Student: What surface does this nanobody cover on its target, a putative transcriptional regulator with C-terminal CBS domains from Nocardioidaceae?

Target: MDTENLSSAAPVRVRDIMSPQPVTVRADAPLATVARLLARHAITAVPVVDDHGRVVGVLSEADVLRHDRMGDPAMAVMGTVVALVHPETELAELRRILGTTLVKSVPVVDAADHVVGMVSRSDVVRDLVGHEAGDGPAVEQ

Starting nanobody: QLQLVESGGGLVQAGGSMRLSCAASRNIDRYIVGWHRQAPGKQRELVAKIVYTVTYYADSVKGRFTISRDNTKNTVYLQMNSLKVEDTAVYYCAAQSFLSSPVYWGQGTQVTVSS

Folding the sequences together gives this model.
Amino acid sequence: MDTENLSSAAPVRVRDIMSPQPVTVRADAPLATVARLLARHAITAVPVVDDHGRVVGVLSEADVLRHDRMGDPAMAVMGTVVALVHPETELAELRRILGTTLVKSVPVVDAADHVVGMVSRSDVVRDLVGHEAGDGPAVEQ
Amino acid sequence: QLQLVESGGGLVQAGGSMRLSCAASRNIDRYIVGWHRQAPGKQRELVAKIVYTVTYYADSVKGRFTISRDNTKNTVYLQMNSLKVEDTAVYYCAAQSFLSSPVYWGQGTQVTVSS
Repeated sequence: MDTENLSSAAPVRVRDIMSPQPVTVRADAPLATVARLLARHAITAVPVVDDHGRVVGVLSEADVLRHDRMGDPAMAVMGTVVALVHPETELAELRRILGTTLVKSVPVVDAADHVVGMVSRSDVVRDLVGHEAGDGPAVEQ
Repeated sequence: QLQLVESGGGLVQAGGSMRLSCAASRNIDRYIVGWHRQAPGKQRELVAKIVYTVTYYADSVKGRFTISRDNTKNTVYLQMNSLKVEDTAVYYCAAQSFLSSPVYWGQGTQVTVSS
């Protein structure tokens, strides 16, 4: 099978659909702060970072809802399973990761593990709908 | 496929100190590594964890225990100071990759603090 015949253009990469400069929280941030950020920005998960901006975990709405003590730090609660990708990761690989893990979104990191973006199942679906429509509206406008 | 070998447990008097070691069979730089403990009749509880240089401690041990790691030896340590009888438990090392993996557990090492 010729992979070039399966694509009408260069492969879509994570950088093409990700949310750059995502909201992040520090590892010592209280869960109450995380909950407020998730609600304020209408997002379902937030990367947890160290003092250098490197990813150390991810906290989701589900993680917050399952925990009783809202004063506990993000590090205490954040998921023990982290899926992550790079800006150059191809869409096909991202889809496999999202399909085989139960996470709804994953951090995008550079070669030094600094958070540079966030990409979600919704971002992938939005890209698919845009491609089906041929020249979907400029949603970024 | 990751193997963890714990050492350093034993008997110690209250007020004493002890260091636990968790040696990994391969590089664990990108793992969340933690120490858990289980006292008789109690549920296993998280004691401390580390990823990169970020650390967390349970309230019951904060200020007395220090988690650290030596990446050149693929080893994580738990320095336990000012030990109390209530610190008596089996201590387990656990490691989990960022990317998605099962949690790997050591076999545990008994720590007994006598009055």

Tutor: It covers mostly loops, with short pieces of strand and helix, where hydrophobic target residues such as Val56, Met75 and Leu84 lie alongside charged ones such as Arg54 and Asp113. Numbering runs sequentially along each chain, not by an antibody scheme. All structures and binding effects here are computed, not measured.

Student: What does Ser100Gly do in the binder's CDR3?

Tutor: It is predicted to boost binding, so this variant becomes the parent sequence, the basis for further changes and comparisons. Both residues only graze the target, but binder Phe98 shifts its packing from target Val56 to Val81. Glycine may let the loop settle differently.

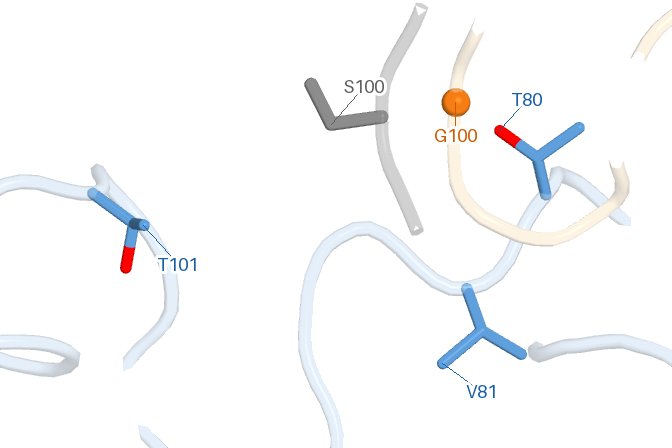
Ser100Gly near target Thr80, Val81 and Thr101, with the old side chain gray, the new orange and target residues blue. Here and below, any dashes link polar atoms that lie close in one sampled model; only those that persist from model to model count as bonds in the text.

Student: And Val51Trp in CDR2?

Tutor: Predicted binding is greatly reduced. Valine rests against target Val56 and Met75, where tryptophan is probably too bulky, though the variant has no reliable pose to confirm that.

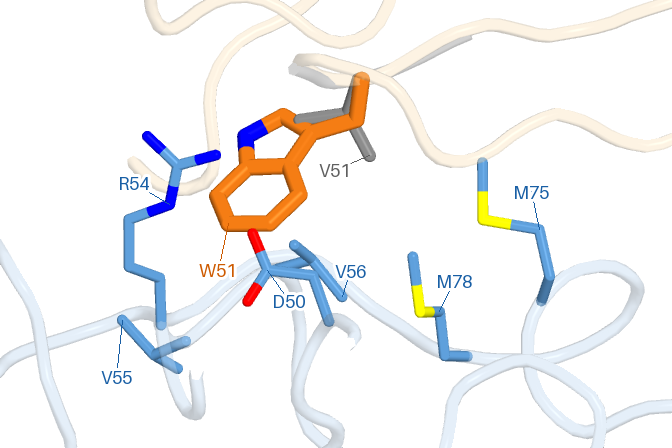
Val51Trp laid onto the parent's pose, near target Val56, Met75 and Met78.

Student: What about Arg30Met/Phe98Tyr?

Tutor: That is a far poorer predicted binder, and its placement is uncertain. Methionine cannot keep arginine's salt bridge to target Asp113, while tyrosine brings a hydroxyl toward hydrophobic target Val55 and Val81. Either could be responsible.

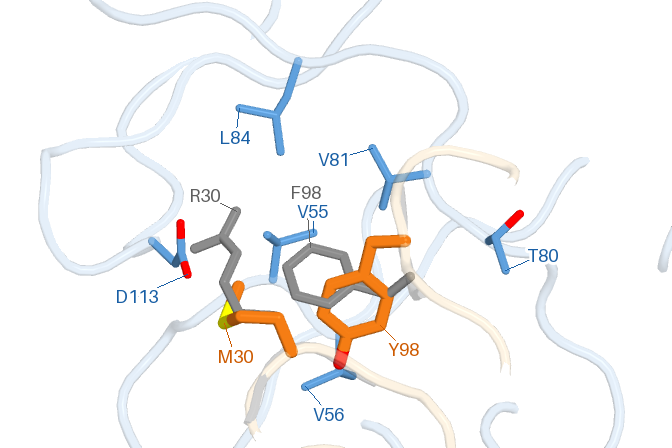
Arg30Met/Phe98Tyr laid onto the parent's pose, near target Val55, Val81 and Asp113.

Student: How does Ile32Tyr/Phe98Leu fare?

Tutor: Predicted binding is improved, and both changes enter the parent sequence. In CDR1, isoleucine hardly reaches target Val56 and Thr80, whereas tyrosine lies against both and hydrogen-bonds to the backbone of Val56 and Val81. Leucine packs against target Val56, Val81 and Leu84, where phenylalanine meets Val55 and Val81. Neither change can take the credit alone.

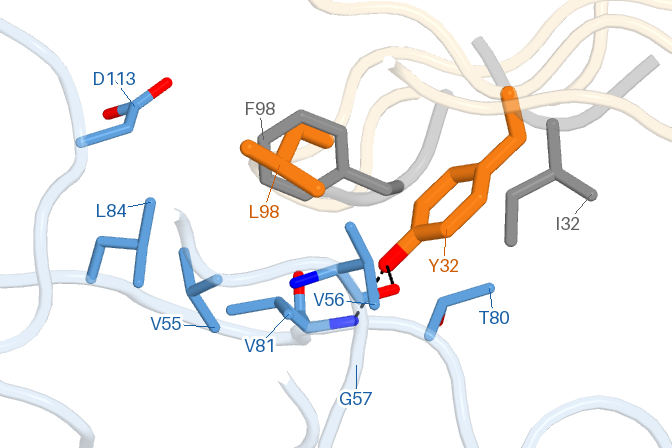
Ile32Tyr/Phe98Leu with target Val56, Thr80, Val81 and Leu84.

Student: What happens with Leu98His/Gly100Ala?

Tutor: The pair is predicted to diminish binding sharply, and no dependable pose emerges. Polar histidine may suit leucine's hydrophobic patch poorly, or alanine may restrict the loop.

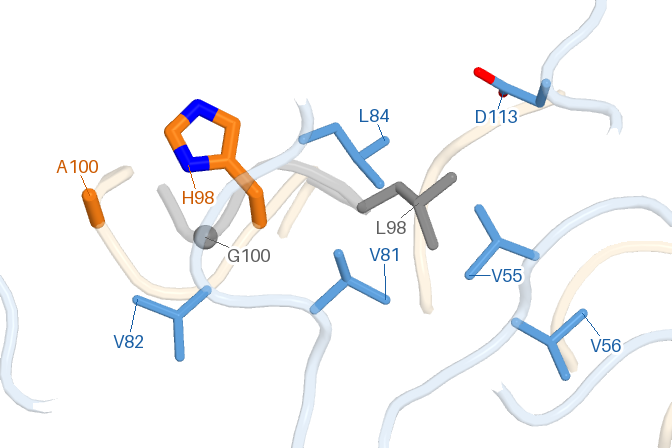
Leu98His/Gly100Ala laid onto the parent's pose, near target Val56, Val81 and Leu84.

Student: And Tyr52Asp/Leu99Ile?

Tutor: Predicted binding is much reduced. In CDR2, tyrosine lies against target Arg54, Val56 and Asp113, hydrogen-bonding to the last. Aspartate forms a salt bridge with target Arg54 but sits near negative Asp50, and binder Arg30 also approaches Arg54, so repulsion may contribute. Isoleucine keeps leucine's contact with target Leu84.

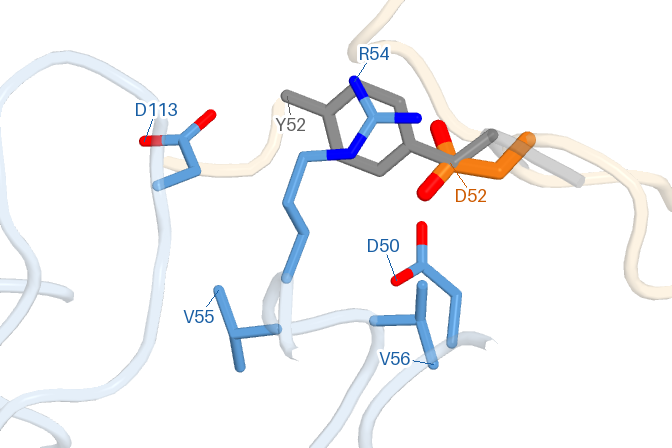
Tyr52Asp with target Asp50, Arg54 and Asp113.

Student: What about Tyr52Leu/Gly100Pro?

Tutor: It is a much poorer predicted binder. Leucine still touches target Arg54 and Val56 but loses Asp113. Proline, like glycine, makes little contact, although its rigid backbone could carry a separate cost.

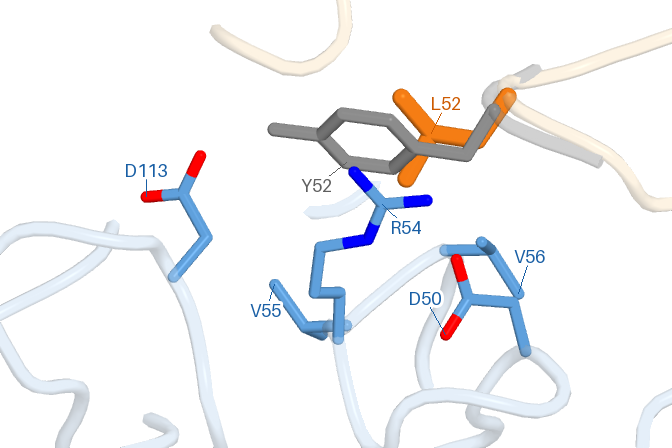
Tyr52Leu with target Arg54, Val56 and Asp113.

Student: How does Arg30Tyr/Leu99Ile compare?

Tutor: Predicted binding is again greatly reduced. Tyrosine touches target Asp113 without the salt bridge, while isoleucine stays against target Leu84. Losing the charge pair is a plausible cause, but the isoleucine cannot be cleared.

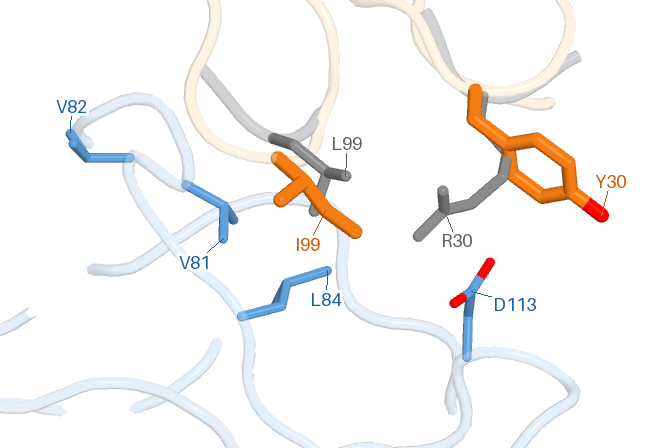
Arg30Tyr/Leu99Ile with target Val81, Leu84 and Asp113.

Student: What does Thr53Ile do?

Tutor: It is predicted to diminish binding. Both residues merely brush the target loop around Asp50 and Asp51, and binder Tyr52 loses its packing against target Asp113. The contacts explain little, though this polar loop may disfavor a hydrophobic neighbor.

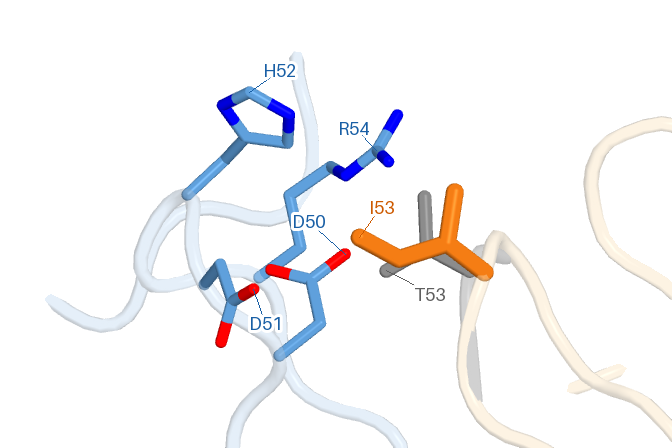
Thr53Ile with target Asp50, Asp51 and His52.

Student: And Tyr32Trp?

Tutor: That gives a far poorer predicted binder. Tryptophan rests on target Met78 and Thr80, without tyrosine's hydrogen bonds to the target backbone, and binder Val54 loses contact with target Ala27. The larger ring may not fit the same space.

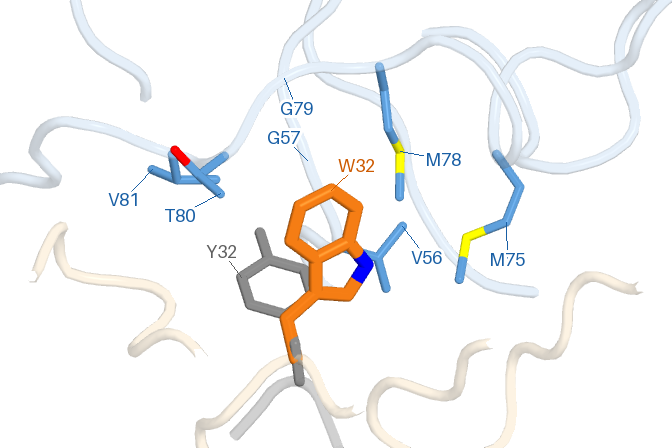
Tyr32Trp with target Val56, Met78, Thr80 and Val81.

Student: What happens with Tyr52Arg/Val54Ala?

Tutor: The pair is predicted to boost binding greatly, and both changes join the parent sequence. Arginine keeps tyrosine's packing partners, adds target Asp50, forms a salt bridge with Asp113 and hydrogen-bonds to the backbone of Val55, despite the positive target Arg54 nearby. Alanine retains only target Met75, giving up Ala27, Asp50 and Val56.

Binder Thr53 now engages target Asp50 and Asp51, and binder Leu99 reaches target Val81, although binder Tyr32 loses its hydrogen bond there. Arginine may supply the attraction while alanine makes room, but their contributions are not separated.

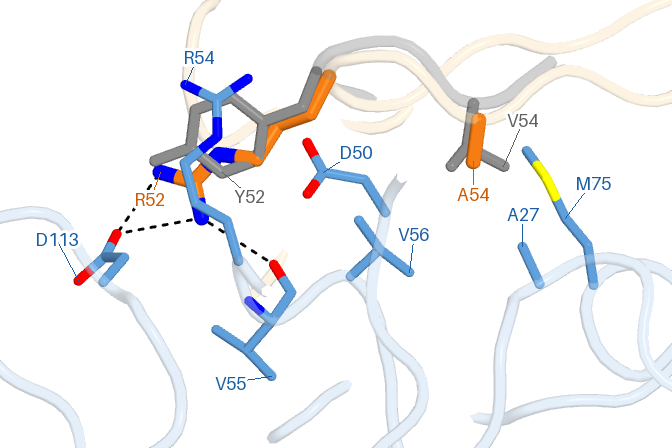
Tyr52Arg/Val54Ala with target Asp50, Val55, Met75 and Asp113.

Student: How about Arg52Asp/Tyr56Phe?

Tutor: Predicted binding is sharply reduced. Aspartate pairs with target Arg26 instead of Asp113 and lies near target Asp50 and Asp51, which probably repel it. Binder Thr53 loses its hydrogen bonds to that loop. Phenylalanine preserves tyrosine's contacts with target Pro73, Met75 and Ala76, so suspicion falls mainly on aspartate.

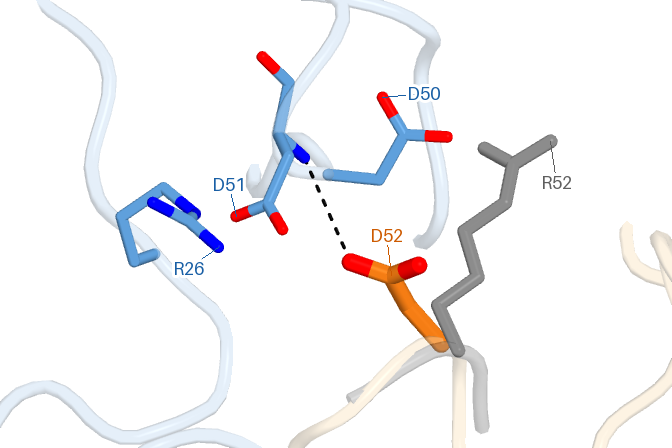
Arg52Asp with the old binder laid onto the new pose, near target Arg26, Asp50 and Asp51.

Student: And Arg52Gly?

Tutor: It is predicted to diminish binding greatly. Glycine scarcely meets the target, and binder Thr53 loses its hydrogen bond to target Asp50. A salt bridge gained between binder Asp59 and target Arg69 apparently cannot compensate. This single change supports the importance of arginine's side chain.

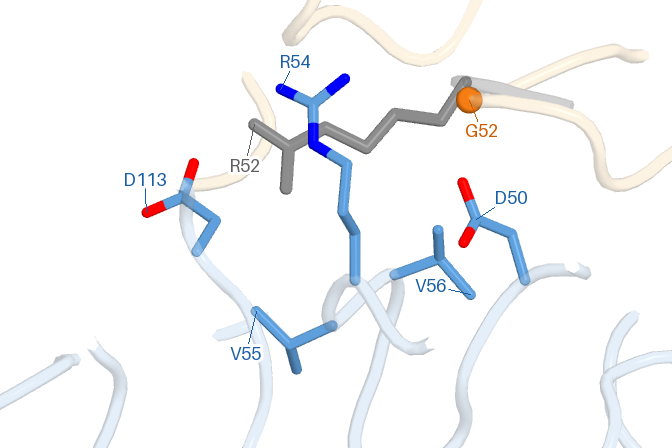
Arg52Gly with target Asp50, Val56 and Asp113.

Student: What does Thr53Lys/Tyr56Met do?

Tutor: It makes a poorer predicted binder. Lysine touches target Asp50 and His52 and bonds to Asp50 through its own backbone, but threonine's hydrogen bond to target Asp51 is gone. Methionine keeps target Met75 and Ala76 while losing Pro73. Either loss could matter.

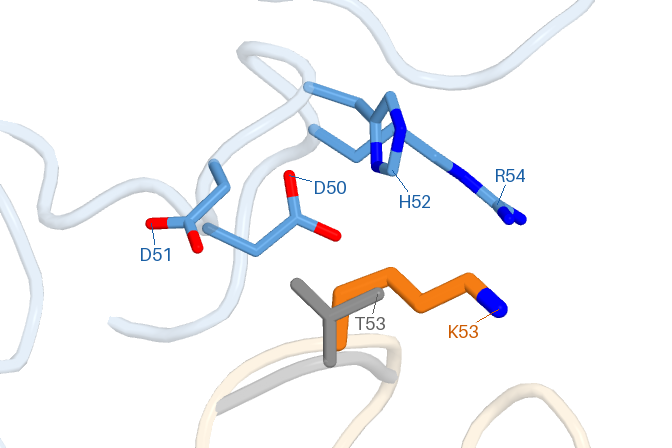
Thr53Lys with target Asp50, Asp51 and His52.

Student: How does Tyr32Ile/Leu99Phe fare?

Tutor: Predicted binding is essentially unchanged, and the parent sequence stays. Isoleucine gives up hydrogen bonds to the backbone of target Val56 and Gly79, while phenylalanine covers target Val81 and Leu84 as leucine does. Binder Asp59 gains a salt bridge to target Arg69, and binder Thr53 loses packing against target Asp50. The effects may cancel, or tyrosine's bonds may be worth little.

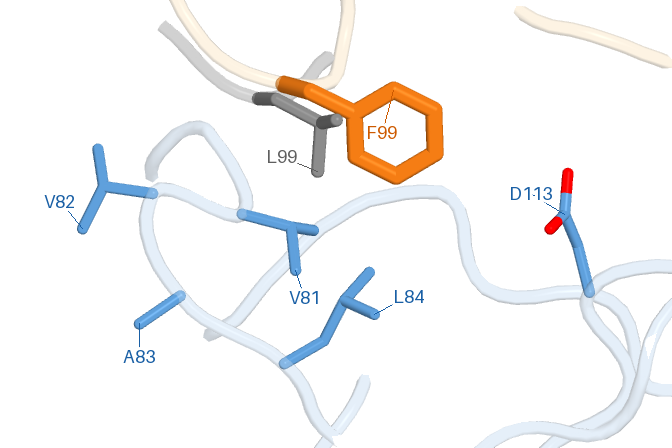
Leu99Phe with target Val81 and Leu84.

Student: And Thr53Asn?

Tutor: Predicted binding is reduced. Asparagine still touches target Asp50, but trades threonine's hydrogen bonds to Asp50 and the Asp51 backbone for a bond to target His52. Threonine's short, hydroxyl-bearing side chain seems to fit this loop better.

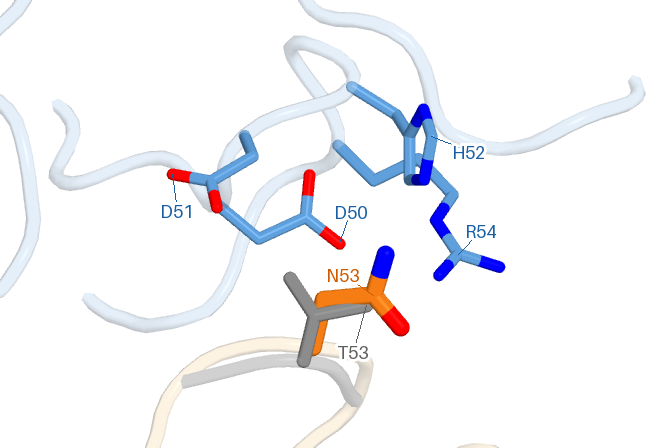
Thr53Asn with target Asp50, Asp51 and His52.

Student: Which variant ranks highest overall?

Tutor: The one carrying Ile32Tyr/Tyr52Arg/Val54Ala/Phe98Leu/Ser100Gly. It is a far better predicted binder than the start, with a confidently modelled interface.

Its sequence: QLQLVESGGGLVQAGGSMRLSCAASRNIDRYYVGWHRQAPGKQRELVAKIVRTATYYADSVKGRFTISRDNTKNTVYLQMNSLKVEDTAVYYCAAQSLLGSPVYWGQGTQVTVSS

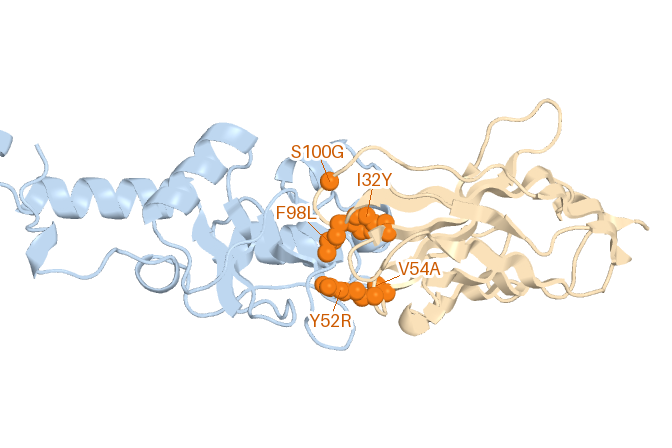
The whole final complex, with the target pale blue, the binder pale orange and side chains that differ from the start as orange spheres.

Student: So what does this target want from a binder?

Tutor: The predictions favor arginines at binder positions 30 and 52, both paired with target Asp113, and threonine at 53, hydrogen-bonded to the target's Asp50 loop. They also favor hydrophobic cover: binder Val51 on target Val56, binder Leu98 and Leu99 over target Val81 and Leu84, and binder Ala54 and Tyr56 around target Met75, whose backbone bonds to binder Lys49. Glycine suits binder position 100. Tyrosine at 32 reaches the target backbone, though isoleucine does about as well alongside phenylalanine at 99.

They disfavor tryptophan at binder positions 32 and 51, glycine at 52, and isoleucine or asparagine at 53. Aspartate at 52, polar groups at 98 and replacing Arg30 also look best avoided, though that evidence comes only from paired changes.